# Mutating a minibinder against a TNase-like protein

The target is a TNase-like domain-containing protein from a Gammaproteobacteria bacterium, and the binder is a 76-residue minibinder.

Target sequence: MKLHNLQFLFLTVFLSATAYAEILNNLEVVWVVDGDTVHATKNGQLYKIRLTEIDAPERDQPFGKKSTDNLKVFLRKGFIDVDLEGQDIYKRHLGRIYVEGKDINKKMVSTGSAWVYDKYVTDESFYIEQKKAQNNKLGIWADEEAMPPWVWRQRNN

Starting binder: VDPYERIAKAGLTPEQVRETAESVAPSPSGLAEFAQGLVEAVPDEAEPLLRDLRRRDPRHAPIYDRAIREARRRVA

The predicted pose of the binder on its target:
């Protein structure tokens, strides 16, 4: 068998084009902007995090302040873990946030503090949690005429 | 911990602080509250930060200048 072969077996490494997903631990919460937006920092880097799969009431919308205040309570320990899923057109990091292993995006839905946002949902358990919150009339759902934020934005832009 | 103290001491660049201010306080009145919050929470750090924000956002110079004057009074 010849050791010098001008043709070498080219192993084609199959590089799957996977979206870059990043798990960051122990981000320090800087500011809870509203019910679906948090600013956090690690190593001098600012992360503007949009909580994926949910849509919280707008600041000027009914329950908007309470939604924000509930997220502040859930994040009161001051540190989060984040599963970063990409960026939006506003340069915000799309993410699922956790405190001590608890999914806070999902907790916002299960407490009636935010809507499931159908456009981006890939985890069907969000709908189960929303239905439970609706049936128990939690938060947003205490109002029979609750308006989703995407309808609110259309009528009040 | 006060969110104004957190942002002032987070080791962020002035541009990163401005990005948070814009998200939290997109109106002139909101920006005035943000600036005053910095002065009250972090009087020793407020003036340099406010001067950097003013440089990057000259449209709101009067808001920053008022807050800078207040920061100087509290430190003096």
């Amino acid at each position: 068998m010849k050791l010098h072969n001008l043709q070498f077996l080219f192993l084609t490494v199959f590089l799957s084009a996977t979206a870059y997903a990043e798990i960051l631990n122990n981000l320090e919460v800087v500011w809870v902007v509203d019910g679906d937006t948090v600013h956090a920092t690690k190593n001098g880097q600012l992360y503007k995090i949009r909580l994926t799969e949910i849509d919280a009431p707008e600041r000027d919308q009914p329950f908007g302040k309470k939604s924000t205040d509930n997220l502040k309570v859930f994040l009161r320990k001051g540190f989060i873990d984040v599963d970063l899923e990409g960026q939006d057109i506003y340069k915000r990091h799309l993410g699922r946030i956790y405190v001590e292993g608890k999914d806070i995006n999902k907790k916002m839905v299960s407490t009636g503090s935010a809507w499931v946002y159908d456009k981006y949902v890939t985890d069907e358990s969000f709908y189960i949690e929303q239905k439970k919150a609706q049936n128990n009339k939690l938060g947003i759902w205490a109002d029979e005429e609750a308006m989703p934020p995407w309808v609110w934005r259309q009528r009040n832009n | 911990v006060d969110p104004y103290e957190r942002i002032a001491k987070a080791g962020l660049t002035p541009e990163q602080v401005r990005e948070t201010a814009e998200s939290v306080a997109p109106s002139p009145s909101g920006l005035a509250e943000f600036a005053q919050g910095l002065v009250e929470a972090v009087p020793d750090e407020a003036e340099p930060l406010l001067r950097d924000l003013r440089r990057r956002d000259p449209r709101h110079a009067p808001i920053y200048d008022r807050a800078i004057r207040e920061a100087r009074r509290r430190v003096a």

The starting design rests on the target's strands. Binder P3 and Y4 in helix 1, V24 in helix 2 and F34 in helix 3 gather around target W31. Binder I7 touches target V30, while binder L12 and Q16 lie against target L46. Along helix 2, E19 forms a salt bridge with target K48, T20 hydrogen-bonds to target H39, and S23 meets target V33.

All structures and outcomes here come from computational prediction, and none is measured.

## Step 1: V24->I

Problem: Is V24->I, in helix 2, predicted to be a favourable change for binding?

Solution: No, it is predicted to be unfavourable. Isoleucine keeps valine's contact with target W31 and its backbone hydrogen bond to target R59, and also reaches target V33. These contacts do not explain the decline, though the extra bulk may fit poorly.

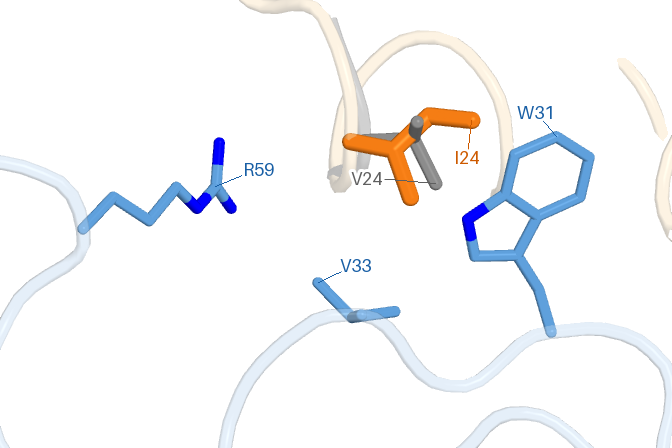
V24->I near target W31, V33 and R59, with the old side chain gray, the new one orange and target residues blue. In every panel, a dashed line is a polar contact in that particular model; some don't hold up in repeat predictions, and the text doesn't count them.

## Step 2: Q16->F

Problem: Is predicted binding impaired by Q16->F in helix 2?

Solution: No, it is expected to be preserved. Glutamine touches target L46, and phenylalanine extends this to T41, G44 and Q45. The binder shifts, gaining helix 2 contacts while helix 1 loses contacts with target V30 and W31. The changes may cancel out, and the mutation is not kept.

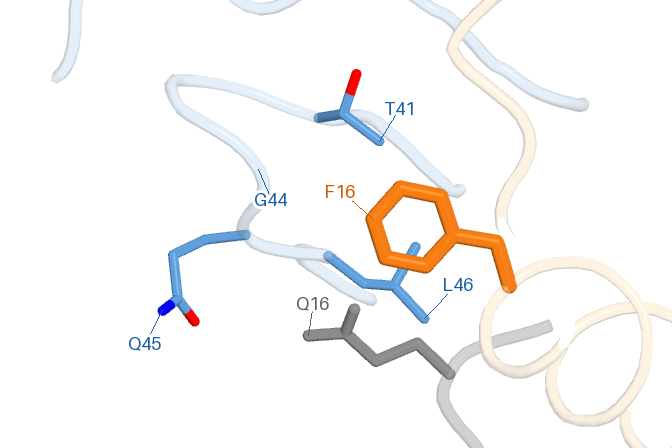
Q16->F beside target T41, G44, Q45 and L46.

## Step 3: V24->T

Problem: How does V24->T rate as a modification to the binder?

Solution: Very harmful, according to the prediction. Valine rests against target W31, whereas the threonine variant cannot be placed reliably on the target. The two side chains are similar in shape, so the likely cost is a polar hydroxyl replacing a methyl group.

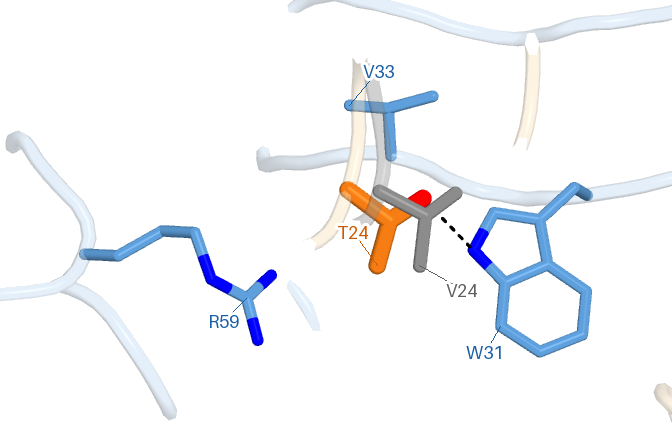
V24->T with target W31, V33 and R59.

## Step 4: T20->V

Problem: Is T20->V, in helix 2, likely to harm binding?

Solution: Yes, the predicted harm is large. Threonine both touches and hydrogen-bonds to target H39, and with valine no dependable arrangement of the complex emerges. Valine keeps the shape but lacks the hydroxyl, which suggests that the hydrogen bond matters.

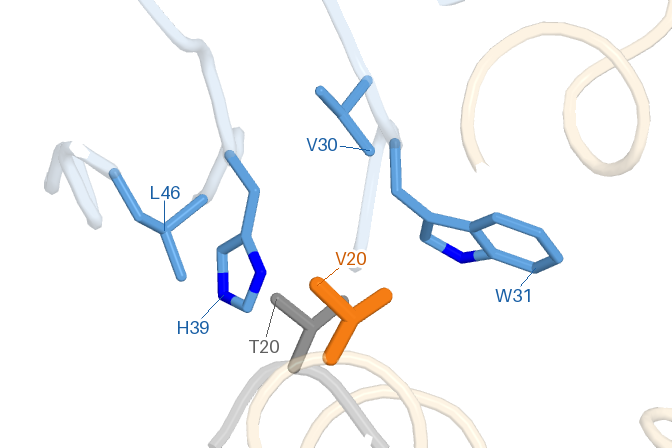
T20->V among target V30, W31, H39 and L46.

## Step 5: V24->E

Problem: True or false: V24->E strengthens predicted binding.

Solution: False; predicted binding gets much weaker. The modelled complex is too uncertain to assign contacts to glutamate. A charge is probably hard to accommodate where valine lies against the ring of target W31.

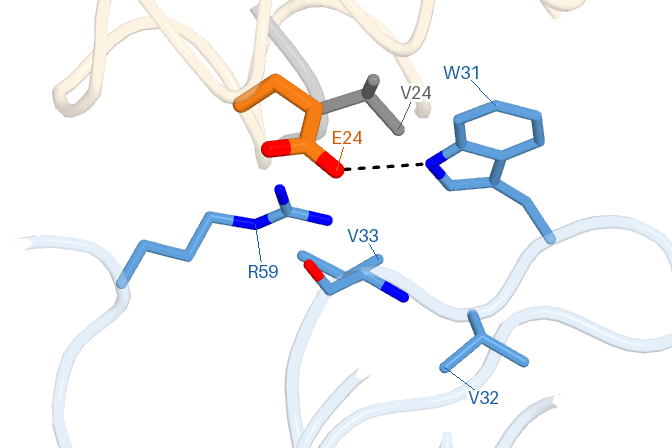
V24->E near target W31, V32, V33 and R59.

## Step 6: P3->R

Problem: Does P3->R, in helix 1, impair modelled binding?

Solution: Yes, modelled binding is impaired. Arginine touches target W31 as proline does, but brings a positive charge close to target K72. Repulsion plausibly outweighs a new contact between binder V24 and target V33.

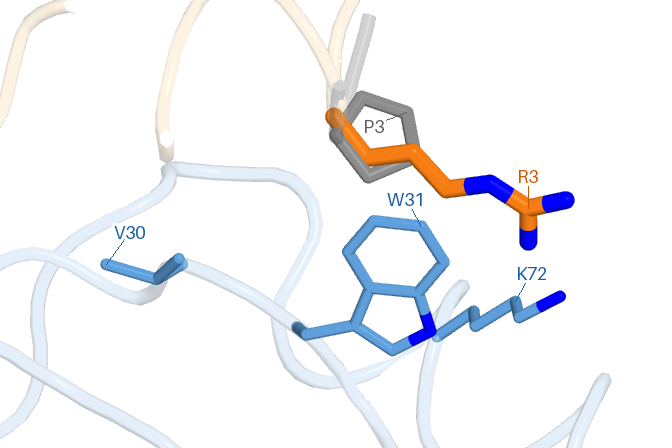
P3->R beside target V30, W31 and K72.

## Step 7: Y4->W

Problem: Could Y4->W, in helix 1, be a favourable change for binding?

Solution: It is predicted to be neutral, neither favourable nor harmful. Tyrosine and tryptophan both lean on target W31, and the larger ring finds no new partner. The starting design remains the best design so far.

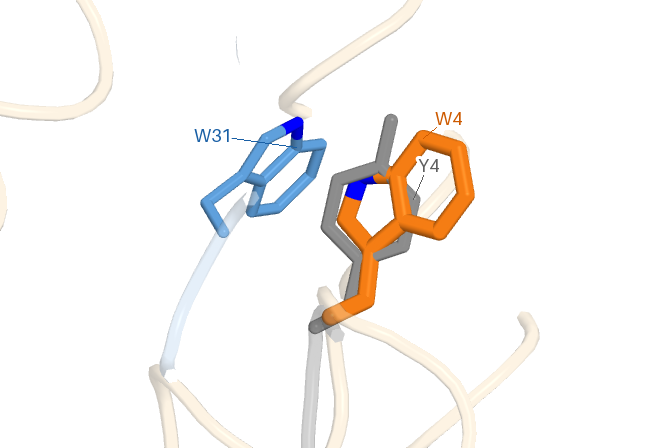
Y4->W next to target W31.

## Step 8: L12->F

Problem: Is computed binding impaired by L12->F, in the loop after helix 1?

Solution: No, computed binding is about the same. Leucine contacts target L46, while phenylalanine meets target V30 and the binder repositions. Helix 2 gains contacts with target L46, H39 and V33, but binder P3 and V24 leave target W31, and binder S23 loses its backbone hydrogen bond to target R59. The trade looks even, and leucine stays.

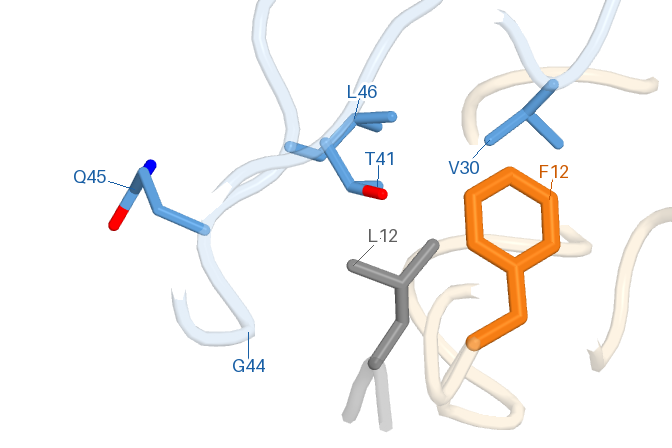
L12->F with target V30, T41, G44, Q45 and L46.

## Step 9: P3->E

Problem: How does P3->E rate as a modification to the binder?

Solution: Highly beneficial, according to the prediction. Proline simply rests on target W31. Glutamate keeps that contact, hydrogen-bonds to W31 and to the backbone of target V32, and forms a salt bridge with target K72. Given the decline with arginine, this site appears to favour a negative charge that can accept hydrogen bonds. The P3->E variant becomes the best design so far.

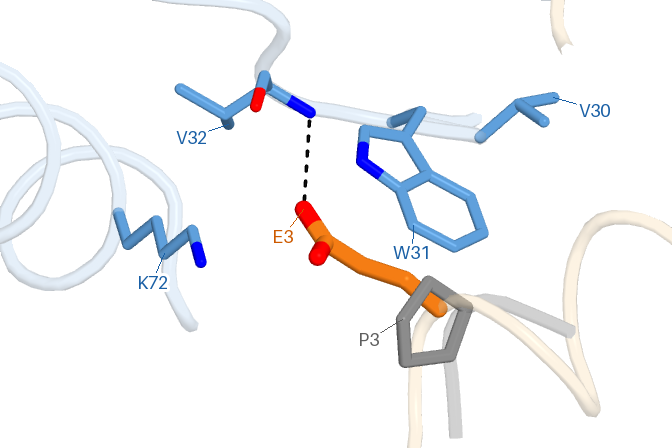
P3->E among target V30, W31, V32 and K72.

## Step 10: F34->Y

Problem: Is F34->Y, in helix 3, likely to harm binding?

Solution: Yes, severe harm is predicted. Either ring contacts target W31, but with tyrosine, binder E3 loses its hydrogen bond to W31. Binder L12 also leaves target L46, and binder E19 loses its salt bridge to target K48. The added hydroxyl may disturb the fit around W31 more than new contacts with target K72 and R76 can repay.

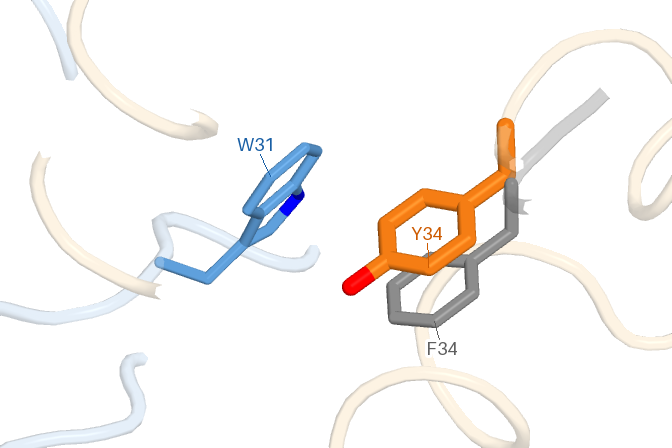
F34->Y next to target W31.

## Step 11: E19->R

Problem: True or false: E19->R, in helix 2, strengthens predicted binding.

Solution: False; predicted binding becomes far weaker. Glutamate's salt bridge with target K48 disappears, and arginine only grazes target H39. Reversing the charge beside a lysine is the likely cause.

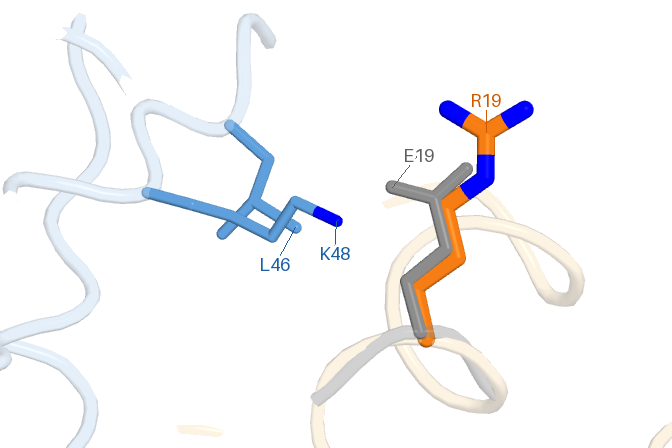
E19->R near target L46 and K48.

## Step 12: D44->G

Problem: Does D44->G, in a binder loop, impair modelled binding?

Solution: No, modelled binding is left intact. Neither aspartate nor glycine makes a consistent contact with the target, which fits the lack of effect. The mutation is not carried forward.

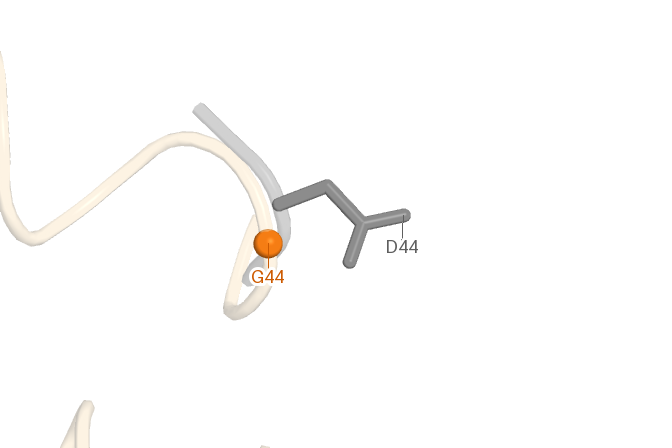
D44->G in the binder, with no target residue close enough to be drawn.

## Step 13: V24->T

Problem: With binder E3 now present, is V24->T predicted to be favourable?

Solution: No, it is predicted to be very unfavourable. Threonine exchanges valine's nonpolar contact with target W31 for a hydrogen bond and keeps the backbone bond to target R59. Binder E3 loses its own hydrogen bond to W31 and binder I7 leaves target V30, although contacts with target K72 and R76 appear. Threonine may compete with E3 for the tryptophan, but it also fares badly without E3, so polarity is the more general explanation.

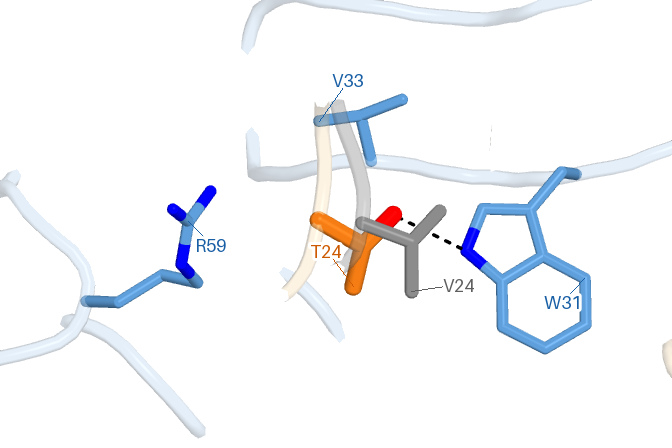
V24->T beside target W31, V33 and R59.

## Step 14: Q16->N

Problem: Is predicted binding impaired by Q16->N?

Solution: No, it is expected to be preserved. The shorter asparagine still touches target L46 but lacks the hydrogen bond that glutamine now makes to the backbone of target G44. The binder moves, and helix 1 picks up target E28, V29 and G78 while binder E3 lets go of target W31 and V32. The new contacts may compensate, and glutamine stays.

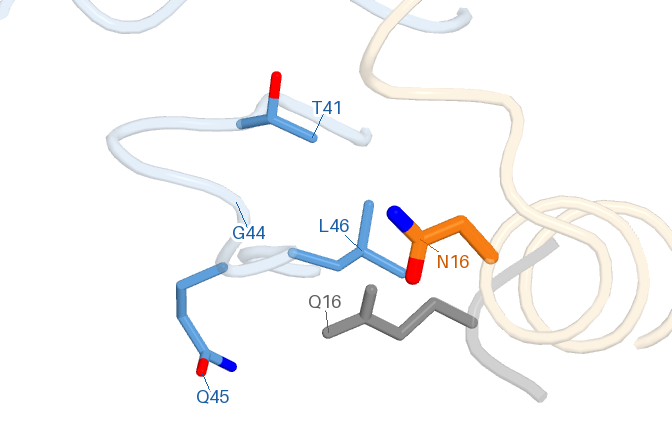
Q16->N with target T41, G44, Q45 and L46.

## Step 15: R6->Q

Problem: How does R6->Q, in helix 1, rate as a modification?

Solution: Beneficial, according to the prediction. Arginine lies against target V30. Glutamine keeps that contact, touches target E28, and hydrogen-bonds to both E28 and the backbone of target V29. Its shorter, neutral side chain seems well matched to this strand. Elsewhere, binder E3 settles against target K72 and binder S23 hydrogen-bonds to target H39, while binder L12 leaves target L46. P3->E+R6->Q is now the best design so far.

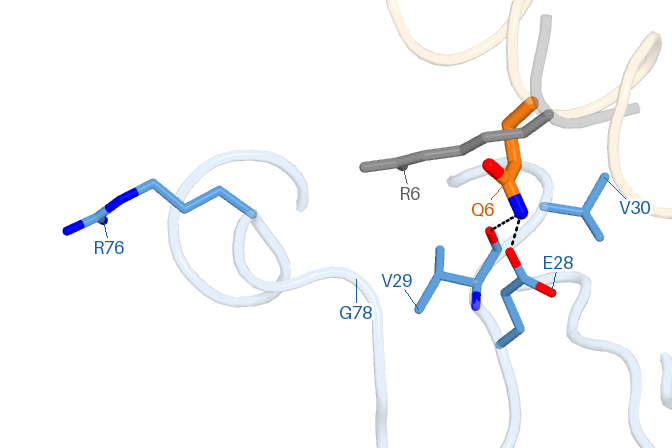
R6->Q among target E28, V29, V30, R76 and G78.

## Step 16: T20->E

Problem: Is T20->E likely to harm binding?

Solution: Yes, a large loss is predicted. Threonine sits against target W31 and H39 and hydrogen-bonds to the histidine, while the glutamate variant has no trustworthy placement. Together with the valine result, this suggests that the site needs both small size and a hydroxyl.

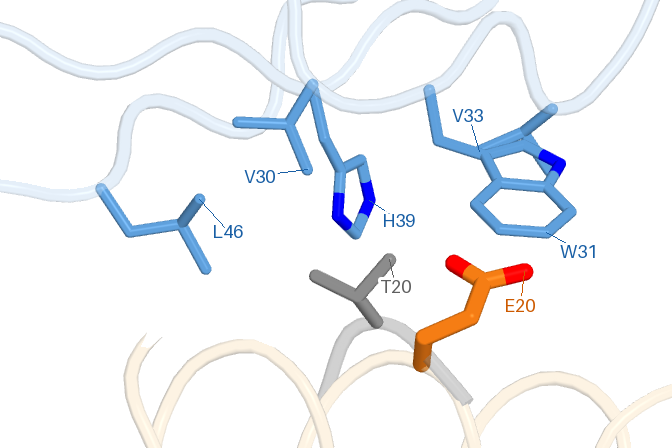
T20->E, laid onto the earlier design's pose, with target V30, W31, V33, H39 and L46.

## Step 17: F34->Y

Problem: True or false: with binder Q6 present, F34->Y strengthens predicted binding.

Solution: False; predicted binding is again far weaker. Tyrosine retains the contact with target W31, but binder E3 loses its hydrogen bond to W31 and its close fit against target K72. Binder Q6 loses its hydrogen bond to target E28, although binder K9 gains a salt bridge there. Both tyrosine variants break the E3 bond to W31, suggesting that the hydroxyl disrupts this cluster.

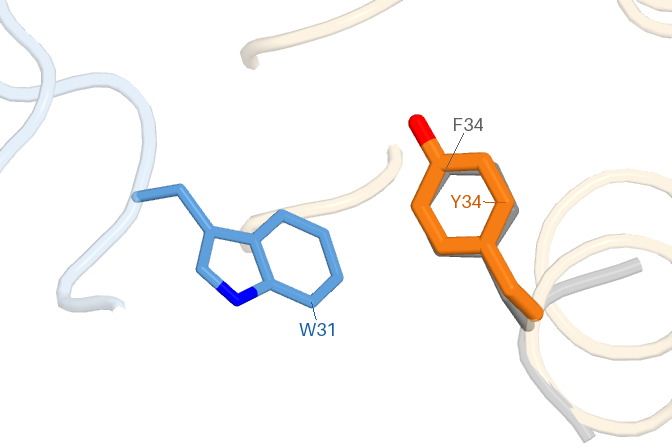
F34->Y beside target W31.

## What this target wants from a binder

The best design overall carries P3->E+R6->Q. It is predicted to bind far better than the starting design, and its interface is modelled with confidence.

Final binder: VDEYEQIAKAGLTPEQVRETAESVAPSPSGLAEFAQGLVEAVPDEAEPLLRDLRRRDPRHAPIYDRAIREARRRVA

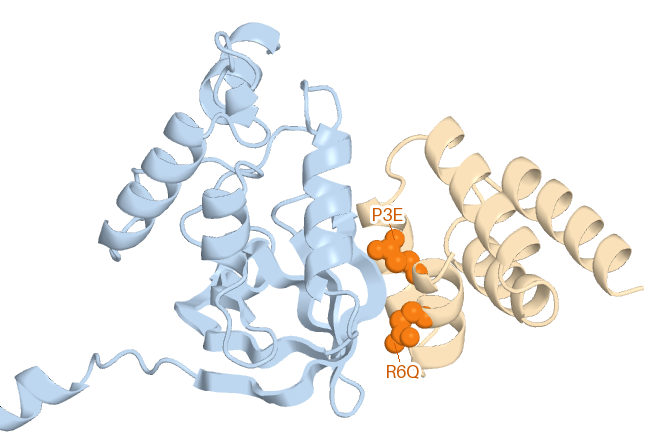
The final complex, with the target pale blue, the binder pale orange and the side chains of P3->E+R6->Q as orange spheres.

The predictions favour a largely nonpolar surround for target W31, supplied by binder Y4, I7, V24 and F34. Position 24 does best with compact valine and position 34 with phenylalanine, while position 4 accepts tyrosine or tryptophan.

Around this centre, they favour specific polar partners: glutamate at binder position 3 for target W31, V32 and K72, glutamine at 6 for target E28 and V29, glutamate at 19 for target K48, and threonine at 20 for target H39. The mutations tried at binder positions 12, 16 and 44 make little difference.

The predictions disfavour positive charge at binder positions 3 and 19, extra bulk or polarity at 24, a hydroxyl on the ring at 34, and valine or glutamate at 20. They also suggest judging a mutation across the whole interface, since a contact gained in one place often comes with a loss in another.